# Substitutions in an antibody Fv modelled against PhnH

The starting design is an antibody Fv modelled against the Maritalea protein PhnH, a subunit of alpha-D-ribose 1-methylphosphonate 5-triphosphate synthase. All structures and binding effects here are model predictions, not experimental results.

Target sequence: MAAPQRNHEEAFANAAFDAMLSATARPGQIETLPDSDFGPVVAALIDRECTFFASDEVLIQQLSETGARFTSIGEADFVFCRASELSALLPKVKIGSDLYPDDGATLIVSARLAKGDKLRLSGPGIKRHKDVAIAGIERAVWDHRARQIRYPTGFDMLIVDGAQLMALPRSTKVEVL

Starting design: VH: EVQLVESGGGLVKPGGSLKLSCTASGFTFKKYSMSWVRQTPEKRLEWVAFITYNGYVKYYPDTVKGRFTISRDNAENTLYLQMSSLKSEDTAIYYCAREEELGFEYWGLGTTLTVSS VL: DIQMTQSPSSLSASLGGRVTITCKASQDVGILFAWYQHKPGKGPRLLIHYNKRLAPGIPSRFSGSGSGRDYSFSISNLEPEDVATYYCLQDGPHTSFGAGTKLELK

In silico complex, binder last:
């Protein structure tokens, strides 16, 4: 039997992972994390086999405590940033290749959900279309995403707003309204 | 040894057009994003165009947007800058630069564009 | 576009001494900030990236500091090969350079 402390940690990580799976399966749907901010995502996704980039020094230290390696943006499997930083980071994130499309990065981005610019989503997991709103991400970022992603290559985005989570997988088409 | 060799510069009248080339060797060109950077007569460095390693995404500052087009031919290890509607303030030495994880480490020797009536 | 105000434009210092160069950005550029050395007849050489990290092969007498909009670059224990022009750079999709600082030895 695992110690009670480890059981709580496993349940927390499992709840976070379940939320991320649900968000990815239903792009644009807002899911609930078991706690606020990046902690649940780190618990679910990040271990010593991972590489990461983060724009925040405190977060870099927290992520390094998992045993994961801080790397350059172009080498990182996971990129953590604020929405305002996306325009600087997107040109440098890895997108994989036709042979290894899963080498594309996953971006974990803090932004405001259900507010701001209106976006129309379509693709796998969406009937016809779904309209959502995200604040804090420049319109030029959406143009860059549309041009950079060539399915199956590209990158995936997880957007975190407190305990709210939305996924925008590379397979999701995003149109600014 | 990384080498970047720019060519195609010259004297052009305002409103004219010119295409610059940059031939790359000593590294796997298709793995690197590339930029054009210019040095003005006042010795200021100004970035003027960016293209991702696969050519999918291009960026330009407002000063040249709509007038300059960056492109690349990965089979020929060559980077291009098509310039049109040239202005006297476009006079500069134009460098081809390889994008690193942050900034540029390898630059060519440059090719000079002069825009004068 | 982000404006980079670099100062001073030139400076003189003694061999073995220490110098500091500053850059002020018109906006917060985070850690996507770098410092370059440029010598005539060569391309610029990256010294510091991600604000504070030494580029490969760069000696520890070079350092970067600062945050937000205000960034500093220092060279300690100056050597003759440090005579050059130094530039700051913010490296987003819309890269901006400072105007440069020419370093001379007394």
């Amino acid at each position: 039997m695992a110690a009670p402390q480890r059981n709580h940690e496993e349940a927390f990580a499992n709840a976070a992972f379940d939320a991320m799976l649900s968000a990815t399966a239903r792009p644009g749907q807002i899911e609930t994390l078991p706690d606020s901010d990046f902690g649940p995502v780190v618990a679910a996704l990040i271990d010593r086999e991972c590489t990461f980039f983060a724009s925040d020094e405190v977060l870099i230290q927290q992520l390094s405590e998992t045993g994961a390696r801080f790397t350059s943006i172009g080498e990182a499997d996971f990129v953590f940033c604020r929405a305002s930083e996306l325009s600087a980071l997107l040109p440098k994130v890895k997108i994989g290749s036709d042979l290894y499309p899963d080498d594309g990065a996953t971006l974990i981005v803090s932004a405001r959900l259900a507010k701001g610019d209106k976006l129309r989503l379509s693709g796998p997991g969406i009937k016809r279309h779904k309209d959502v709103a995200i604040a804090g991400i420049e319109r030029a970022v959406w143009d860059h995403r549309a041009r950079q992603i060539r399915y199956p290559t590209g990158f995936d985005m997880l957007i975190v707003d407190g305990a709210q989570l939305m996924a925008l997988p590379r397979s999701t088409k995003v149109e600014v309204l | 040894e990384v080498q970047l060799v720019e060519s195609g510069g010259g004297l052009v009248k305002p409103g004219g057009s010119l295409k610059l080339s940059c031939t790359a060797s000593g590294f796997t060109f298709k793995k690197y994003s590339m930029s054009w950077v210019r040095q003005t007569p006042e010795k200021r460095l100004e970035w003027v165009a960016f293209i991702t390693y696969n050519g999918y995404v291009k960026y330009y500052p407002d000063t040249v947007k709509g007038r300059f087009t960056i492109s690349r031919d990965n089979a020929e290890n060559t980077l291009y800058l098509q310039m049109s509607s040239l202005k006297s303030e476009d006079t500069a030495i134009y460098y081809c630069a390889r994008e690193e994880e942050l900034g540029f480490e390898y630059w060519g020797l440059g090719t000079t564009l002069t825009v004068s009536s | 576009d982000i404006q980079m105000t670099q100062s001073p434009s030139s400076l003189s210092a003694s061999l073995g001494g220490r110098v500091t160069i500053t850059c002020k950005a018109s906006q917060d550029v985070g850690i996507l900030f770098a410092w370059y050395q440029h010598k005539p007849g060569k391309g610029p050489r990256l010294l510091i990236h991600y604000n504070k990290r030494l580029a490969p092969g760069i000696p520890s007498r070079f350092s970067g500091s600062g945050s937000g909009r205000d960034y500093s670059f220092s060279i300690s224990n100056l050597e003759p090969e440090d005579v050059a022009t130094y530039y700051c750079l913010q490296d987003g999709p819309h890269t901006s350079f400072g105007a440069g600082t020419k370093l001379e030895l007394k």

Numbering is sequential along each chain. Binder residues are marked HC (heavy chain) or LC (light chain); unmarked residues are the target's.

CDR-H2 lies across Pro91, Ile95, Arg150 and the helix bearing His144, Arg147 and Gln148, while CDR-H3 reaches the Ser72 loop. The LC covers Phe53, Ser55, Phe70 and the helical stretch from Ser87 to Leu89, and LC Asp91 forms a salt bridge with Lys92. Each variant is built on the running best and compared with it, and only improvements are carried forward.

## Variant 1

The substitutions are HC tyrosine 59 to serine, HC glutamate 101 to leucine and LC tyrosine 50 to tryptophan. HC Tyr59 packs against and hydrogen-bonds to His144, HC Glu101 contacts Ser72, and LC Tyr50 rests on Phe53.

Incorporating them is predicted to reduce affinity sharply. No reliable pose emerges. Serine is probably too short to reach His144, but its effect cannot be separated from the others.

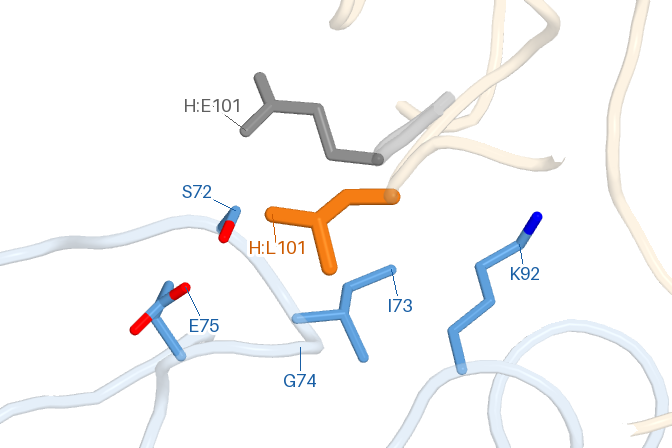
HC glutamate 101 to leucine, overlaid on the earlier pose near Ser72 and Lys92, with the old side chain gray, the new one orange and target residues blue. The close-ups each come from a single predicted structure, whose polar contacts are dashed; some don't hold up in repeat predictions, and the text doesn't count them.

## Variant 2

LC isoleucine 31, which packs against Phe53 and Ser55, changes to asparagine.

With this substitution in place, the binder is expected to bind far worse. The model cannot place it with confidence. A polar amide is probably a poor replacement for a branched hydrocarbon beside the Phe53 ring.

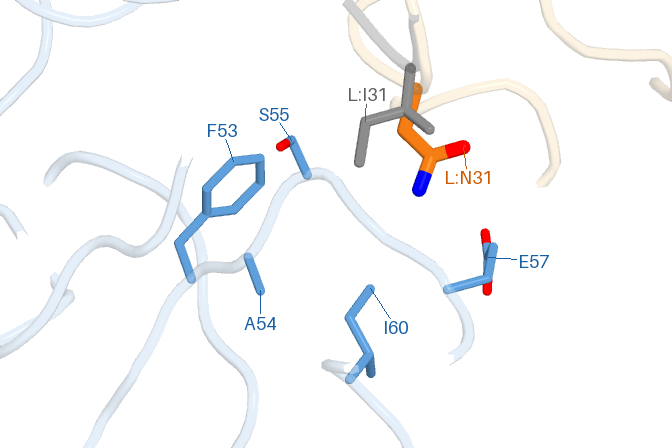
LC isoleucine 31 to asparagine, overlaid on the earlier pose near Phe53 and Ser55.

## Variant 3

This variant combines HC threonine 52 to methionine, HC tyrosine 59 to serine and LC glycine 92 to leucine. HC Thr52 grazes Pro91, HC Tyr59 engages His144, and LC Gly92 just reaches Ala88.

The predicted effect is strongly destabilizing for binding. The pose is again uncertain. Serine at HC 59 recurs from variant 1, which casts suspicion on it without isolating it.

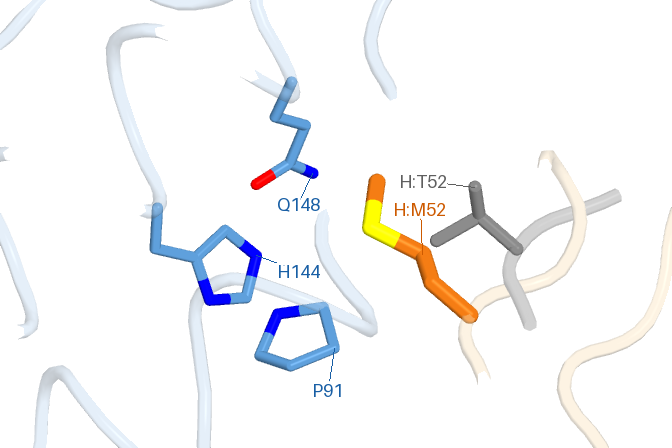
HC threonine 52 to methionine, with Pro91, His144 and Gln148.

## Variant 4

CDR-H2 receives HC threonine 52 to aspartate, HC tyrosine 56 to asparagine and HC valine 57 to isoleucine. HC Thr52 lightly touches Pro91, HC Tyr56 packs against Gln148 and Arg150, and HC Val57 lies on His144, Arg147 and Gln148.

These substitutions are predicted to lower affinity greatly. No dependable pose results. A carboxylate beside nonpolar Pro91 may be costly, though any of the changes could contribute.

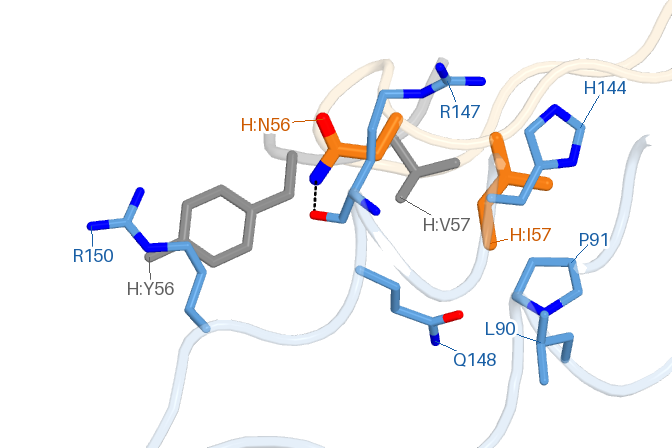
HC valine 57 to isoleucine and HC tyrosine 56 to asparagine, with Pro91, His144, Gln148 and Arg150.

## Variant 5

LC glycine 92, in marginal contact with Ala88, changes to tyrosine.

With tyrosine in place, modelled binding is far worse. The binder finds no well-defined placement. Tyrosine may disturb CDR-L3 in this background, but the slight original contact does not explain so large a loss.

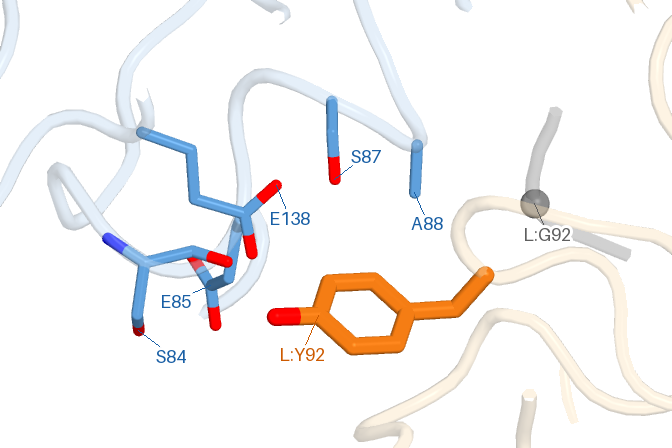
LC glycine 92 to tyrosine, overlaid on the earlier pose near Glu85 and Ala88.

## Variant 6

The substitutions are HC threonine 52 to histidine, HC glutamate 101 to histidine and LC glycine 92 to tryptophan. The original residues respectively graze Pro91, pack against Ser72 and brush Ala88.

The computed effect is roughly neutral for binding. HC His52 hydrogen-bonds to the Pro91 backbone and packs against Pro91 and Ile95. HC His101 contacts Ser72 and Gly74, and LC Trp92 lies on Glu85 and Ala88. HC Tyr53 and HC Asn54 gain hydrogen bonds to the target backbone. These gains may offset unseen costs, and bulk at LC 92 appears tolerable in some settings.

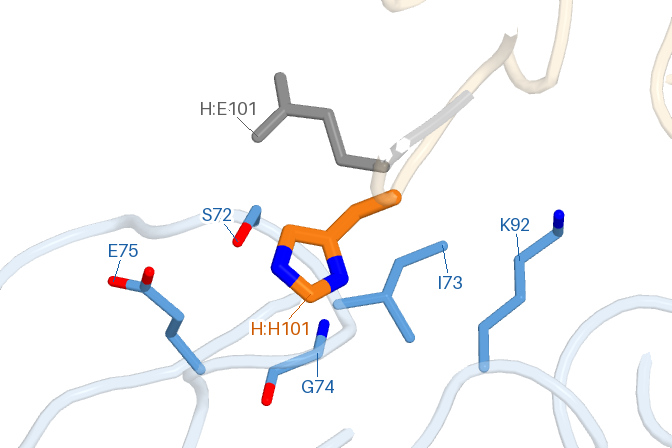
HC glutamate 101 to histidine, with Ser72, Gly74 and Lys92.

## Variant 7

HC serine 33, a CDR-H1 residue without stable target contact, changes to histidine.

Incorporating histidine is predicted to boost affinity, and this variant becomes the running best. HC His33 packs against Pro91 and hydrogen-bonds to its backbone. Elsewhere, HC Tyr59 gains contact with Ala140 and LC His94 hydrogen-bonds to Glu138. The larger side chain probably spans a gap that serine leaves open.

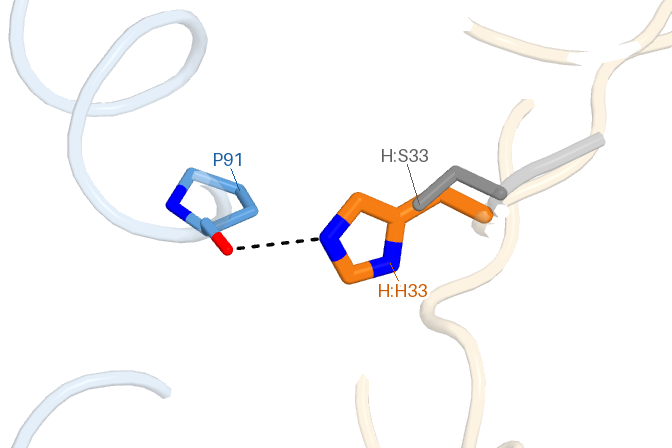
HC serine 33 to histidine beside Pro91, with the old binder overlaid on the new pose.

## Variant 8

HC tyrosine 56, which only skims Arg147 in the running best, changes to glutamine.

With glutamine in place, the binder is expected to bind about as well. HC Gln56 packs against Arg147, and the LC Pro93 backbone gains a hydrogen bond to Ser87. The aromatic ring therefore seems dispensable.

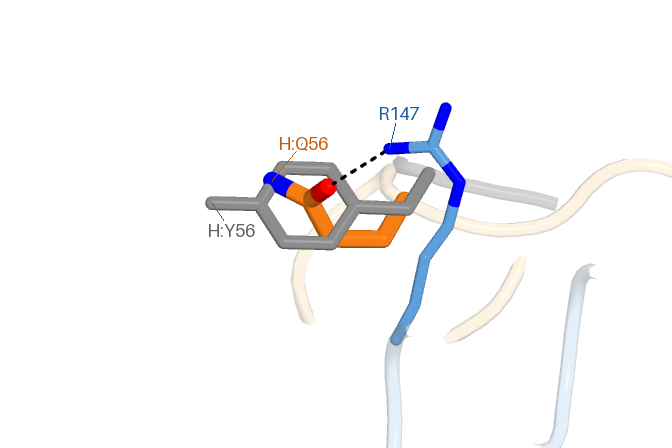
HC tyrosine 56 to glutamine, with Arg147.

## Variant 9

This variant combines HC glutamate 101 to aspartate, LC glycine 92 to tyrosine and LC histidine 94 to glycine. HC Glu101 packs against Ser72 and Ile73, hydrogen-bonds to the Ile73 and Gly74 backbone, and bonds to Lys92 through its own backbone. LC Gly92 grazes Ser84, Glu85 and Ala88, and LC His94 hydrogen-bonds to Glu138.

The modelled effect is destabilizing for binding. HC Asp101 trades the Gly74 bond for one to Ser72, LC Tyr92 scarcely reaches Ala88, and HC Tyr59 leaves Ser87 and Ala140. LC Gly94 cannot keep the Glu138 bond, a plausible part of the cost.

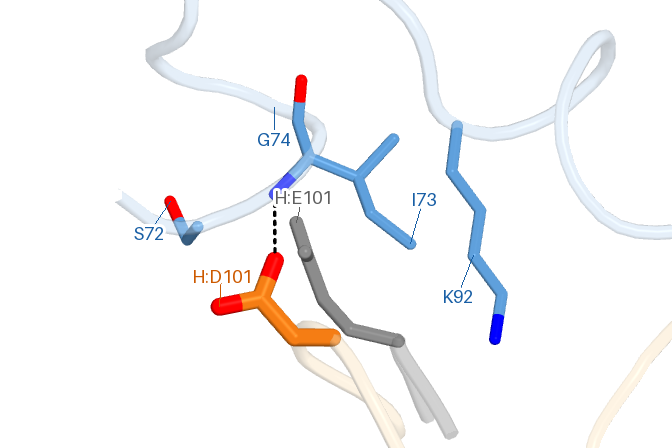
HC glutamate 101 to aspartate, with Ser72, Ile73, Gly74 and Lys92.

## Variant 10

The substitutions are HC phenylalanine 50 to glycine, HC valine 57 to asparagine and HC glutamate 101 to glutamine. HC Phe50 rests on Pro91, HC Val57 rests on His144, and HC Glu101 bonds to the Ser72 loop.

Together they are predicted to weaken binding severely. The model settles on no convincing pose. Losing nonpolar packing against Pro91 and His144 is a likely cause, although the charge at HC 101 also disappears.

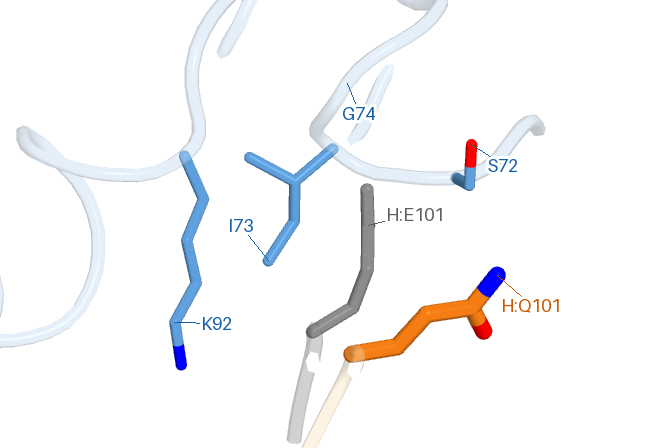
HC glutamate 101 to glutamine, overlaid on the earlier pose near Ser72, Ile73 and Gly74.

## Variant 11

The sole substitution is HC glutamate 101 to aspartate, at the residue contacting Ser72, Ile73, Gly74 and Lys92.

With aspartate in place, expected binding is about the same. HC Asp101 gives up Gly74, hydrogen-bonds to Ser72 and keeps its other contacts. HC Tyr59 leaves Ala140 for Pro91 and a bond to the Ser87 backbone. Either acid seems to suit this loop, which points to the LC substitutions as the cost in variant 9.

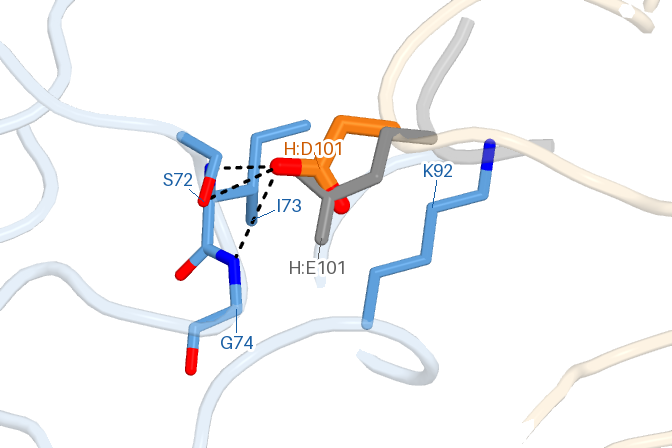
HC glutamate 101 to aspartate, with Ser72, Ile73, Gly74 and Lys92.

## Variant 12

This variant combines HC tyrosine 56 to arginine, HC leucine 102 to aspartate and LC glycine 92 to valine. All make only faint contact: HC Tyr56 with Arg147, HC Leu102 with Lys92, and LC Gly92 with Ser84, Glu85 and Ala88.

The combination is computed to destabilize binding. HC Arg56 lies against Arg150, bringing like charges together. HC Asp102 stays marginal, LC Val92 packs against Glu85, and the bond from LC His94 to Glu138 disappears. Repulsion from Arg150 plausibly contributes.

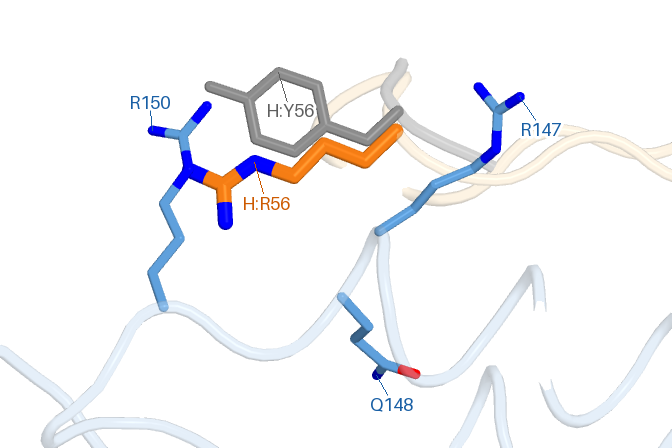
HC tyrosine 56 to arginine near Arg147 and Arg150, with the old binder overlaid on the new pose.

## Variant 13

The substitutions are HC valine 57 to isoleucine, HC glutamate 101 to aspartate and LC proline 93 to alanine. HC Val57 packs against His144, HC Glu101 engages the Ser72 loop and Lys92, and LC Pro93 brushes Ser84 and Ala88.

Incorporating them is predicted to raise affinity, making this the running best. HC Ile57 reaches Pro91 and Gln148 as well as His144. HC Asp101 loses the Gly74 bond, LC Ala93 remains peripheral, and HC His33 loses its bond to Pro91. Because the aspartate alone is neutral, broader isoleucine packing is a plausible contributor, though it brings no evident benefit in variant 4's combination.

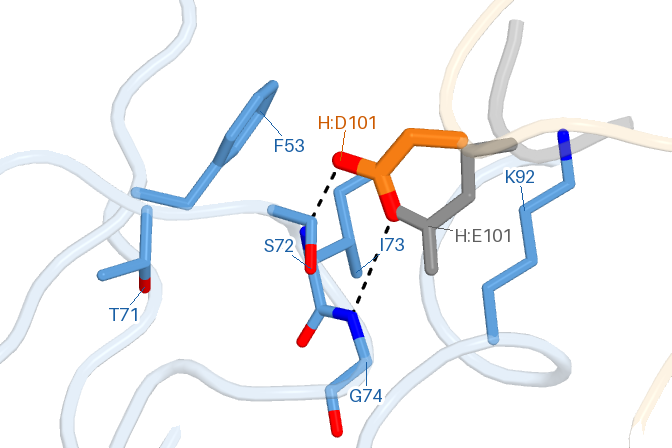
HC glutamate 101 to aspartate, with Phe53, Ser72, Ile73 and Lys92.

## Variant 14

This variant combines HC lysine 31 to aspartate, HC glutamate 99 to aspartate and HC leucine 102 to methionine. Only HC Glu99 has a persistent target contact, a salt bridge with Lys92.

With these in place, the binder is expected to bind better, and it becomes the running best. HC Asp99 keeps the salt bridge, while the other new residues stay clear of the target. HC Asp101 loses its backbone bond to Lys92, and LC Leu32 leaves Leu89. The contacts do not explain the gain.

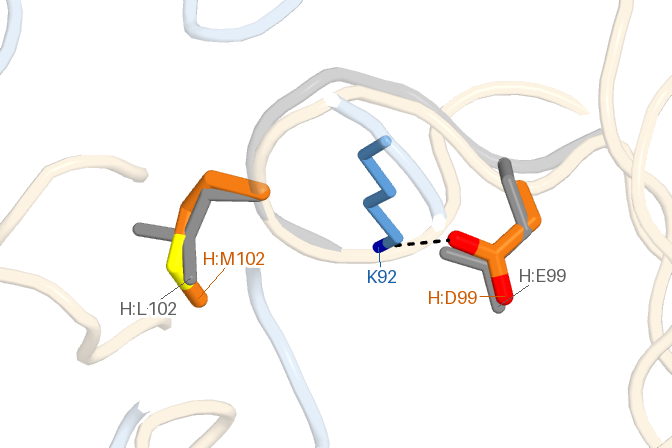
HC glutamate 99 to aspartate and HC leucine 102 to methionine, with Lys92.

## Variant 15

The substitutions are HC tyrosine 53 to aspartate, HC isoleucine 57 to leucine and LC leucine 32 to phenylalanine. HC Tyr53 grazes Ile95, HC Ile57 packs against Pro91, His144 and Arg147, and LC Leu32 against Phe53 and Ser55.

The predicted effect on binding is heavily destabilizing. No trustworthy pose remains. The packing sites may be sensitive to shape, or aspartate may be unfavorable beside nonpolar Ile95.

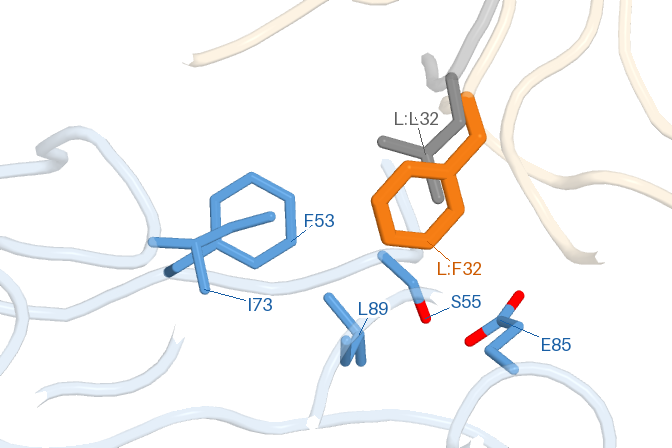
LC leucine 32 to phenylalanine, with Phe53, Ser55 and Leu89.

## Variant 16

This variant combines HC phenylalanine 50 to tryptophan, HC aspartate 101 to glycine and LC aspartate 91 to asparagine. HC Phe50 packs against Pro91 and Lys92, HC Asp101 hydrogen-bonds to Ser72 and the Ile73 backbone, and LC Asp91 pairs with Lys92.

Incorporating these changes is predicted to cut affinity substantially. HC Trp50 preserves the packing, but HC Gly101 makes only a backbone bond to Lys92, and LC Asn91 merely brushes Ala88 and Lys92. Losing the salt bridge and the loop contacts probably outweighs new bonds from HC Tyr59 to Ser87 and His144.

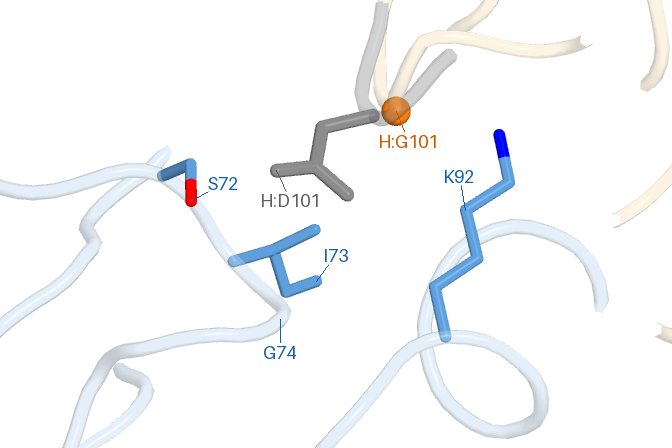
HC aspartate 101 to glycine, with Ser72, Ile73 and Lys92.

## Variant 17

The substitutions are HC tyrosine 56 to aspartate, HC glycine 103 to serine and HC glutamate 105 to aspartate. HC Tyr56 now packs against Arg150, and the other two have no lasting target contact.

With these in place, modelled binding improves, and the variant becomes the running best. HC Asp56 forms a salt bridge with Arg150. HC Ser103 and HC Asp105 stay off the target, but HC Met102 now packs against Phe53, Ile73 and Leu89, while HC Asp101 loses its hydrogen bonds to the Ser72 loop. Both charge pairing and CDR-H3 repacking may contribute.

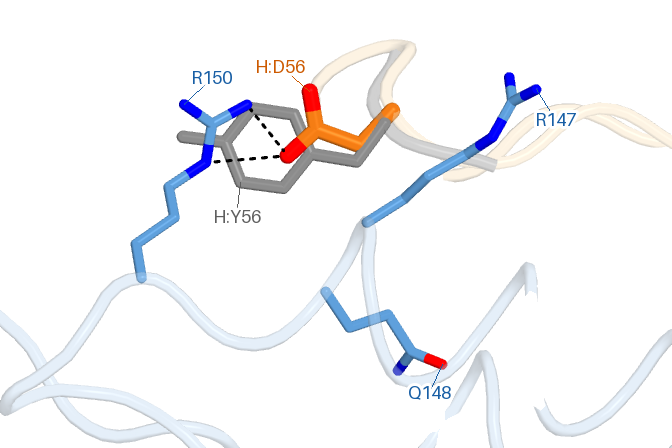
HC tyrosine 56 to aspartate, with Arg147, Gln148 and Arg150.

## The final design and what the target favors

Variant 17 is the overall best, carrying the substitutions of variants 7, 13, 14 and 17. Its interface is confidently modelled, and its predicted binding is far better than that of the starting design.

Final design: VH: EVQLVESGGGLVKPGGSLKLSCTASGFTFKDYHMSWVRQTPEKRLEWVAFITYNGDIKYYPDTVKGRFTISRDNAENTLYLQMSSLKSEDTAIYYCARDEDMSFDYWGLGTTLTVSS VL: DIQMTQSPSSLSASLGGRVTITCKASQDVGILFAWYQHKPGKGPRLLIHYNKRLAPGIPSRFSGSGSGRDYSFSISNLEPEDVATYYCLQDGAHTSFGAGTKLELK

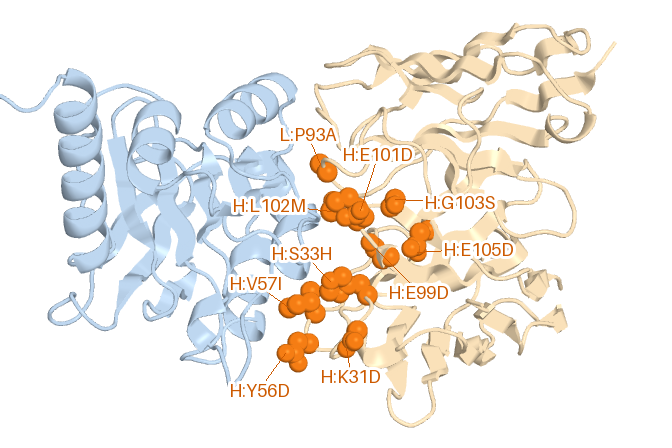
The final complex, with the target pale blue, the binder pale orange and side chains that differ from the start as orange spheres.

The predictions favor nonpolar packing on two patches. At the first, LC Ile31, LC Leu32, LC Tyr50 and HC Met102 cover Phe53 and its surroundings. At the second, HC Phe50, HC Thr52 and HC Ile57 cover Pro91, with HC Ile57 and HC Tyr59 extending onto His144. Histidine at HC 33, finally resting on Lys92, is the only substitution shown to help by itself.

Complementary charges accompany this packing. HC Asp99 and LC Asp91 pair with Lys92, HC Asp56 with Arg150, LC Asp28 with Arg82, and LC Lys52 with Glu57. LC His94 hydrogen-bonds to Glu138, and either acid serves at HC 101 beside Ser72.

The clearest changes to avoid are asparagine at LC 31 and tyrosine at LC 92, each predicted to be damaging alone. On weaker evidence from combined substitutions, the predictions also disfavor a positive charge facing Arg150, a neutral residue at LC 91, and small side chains in place of HC Phe50 or HC Tyr59.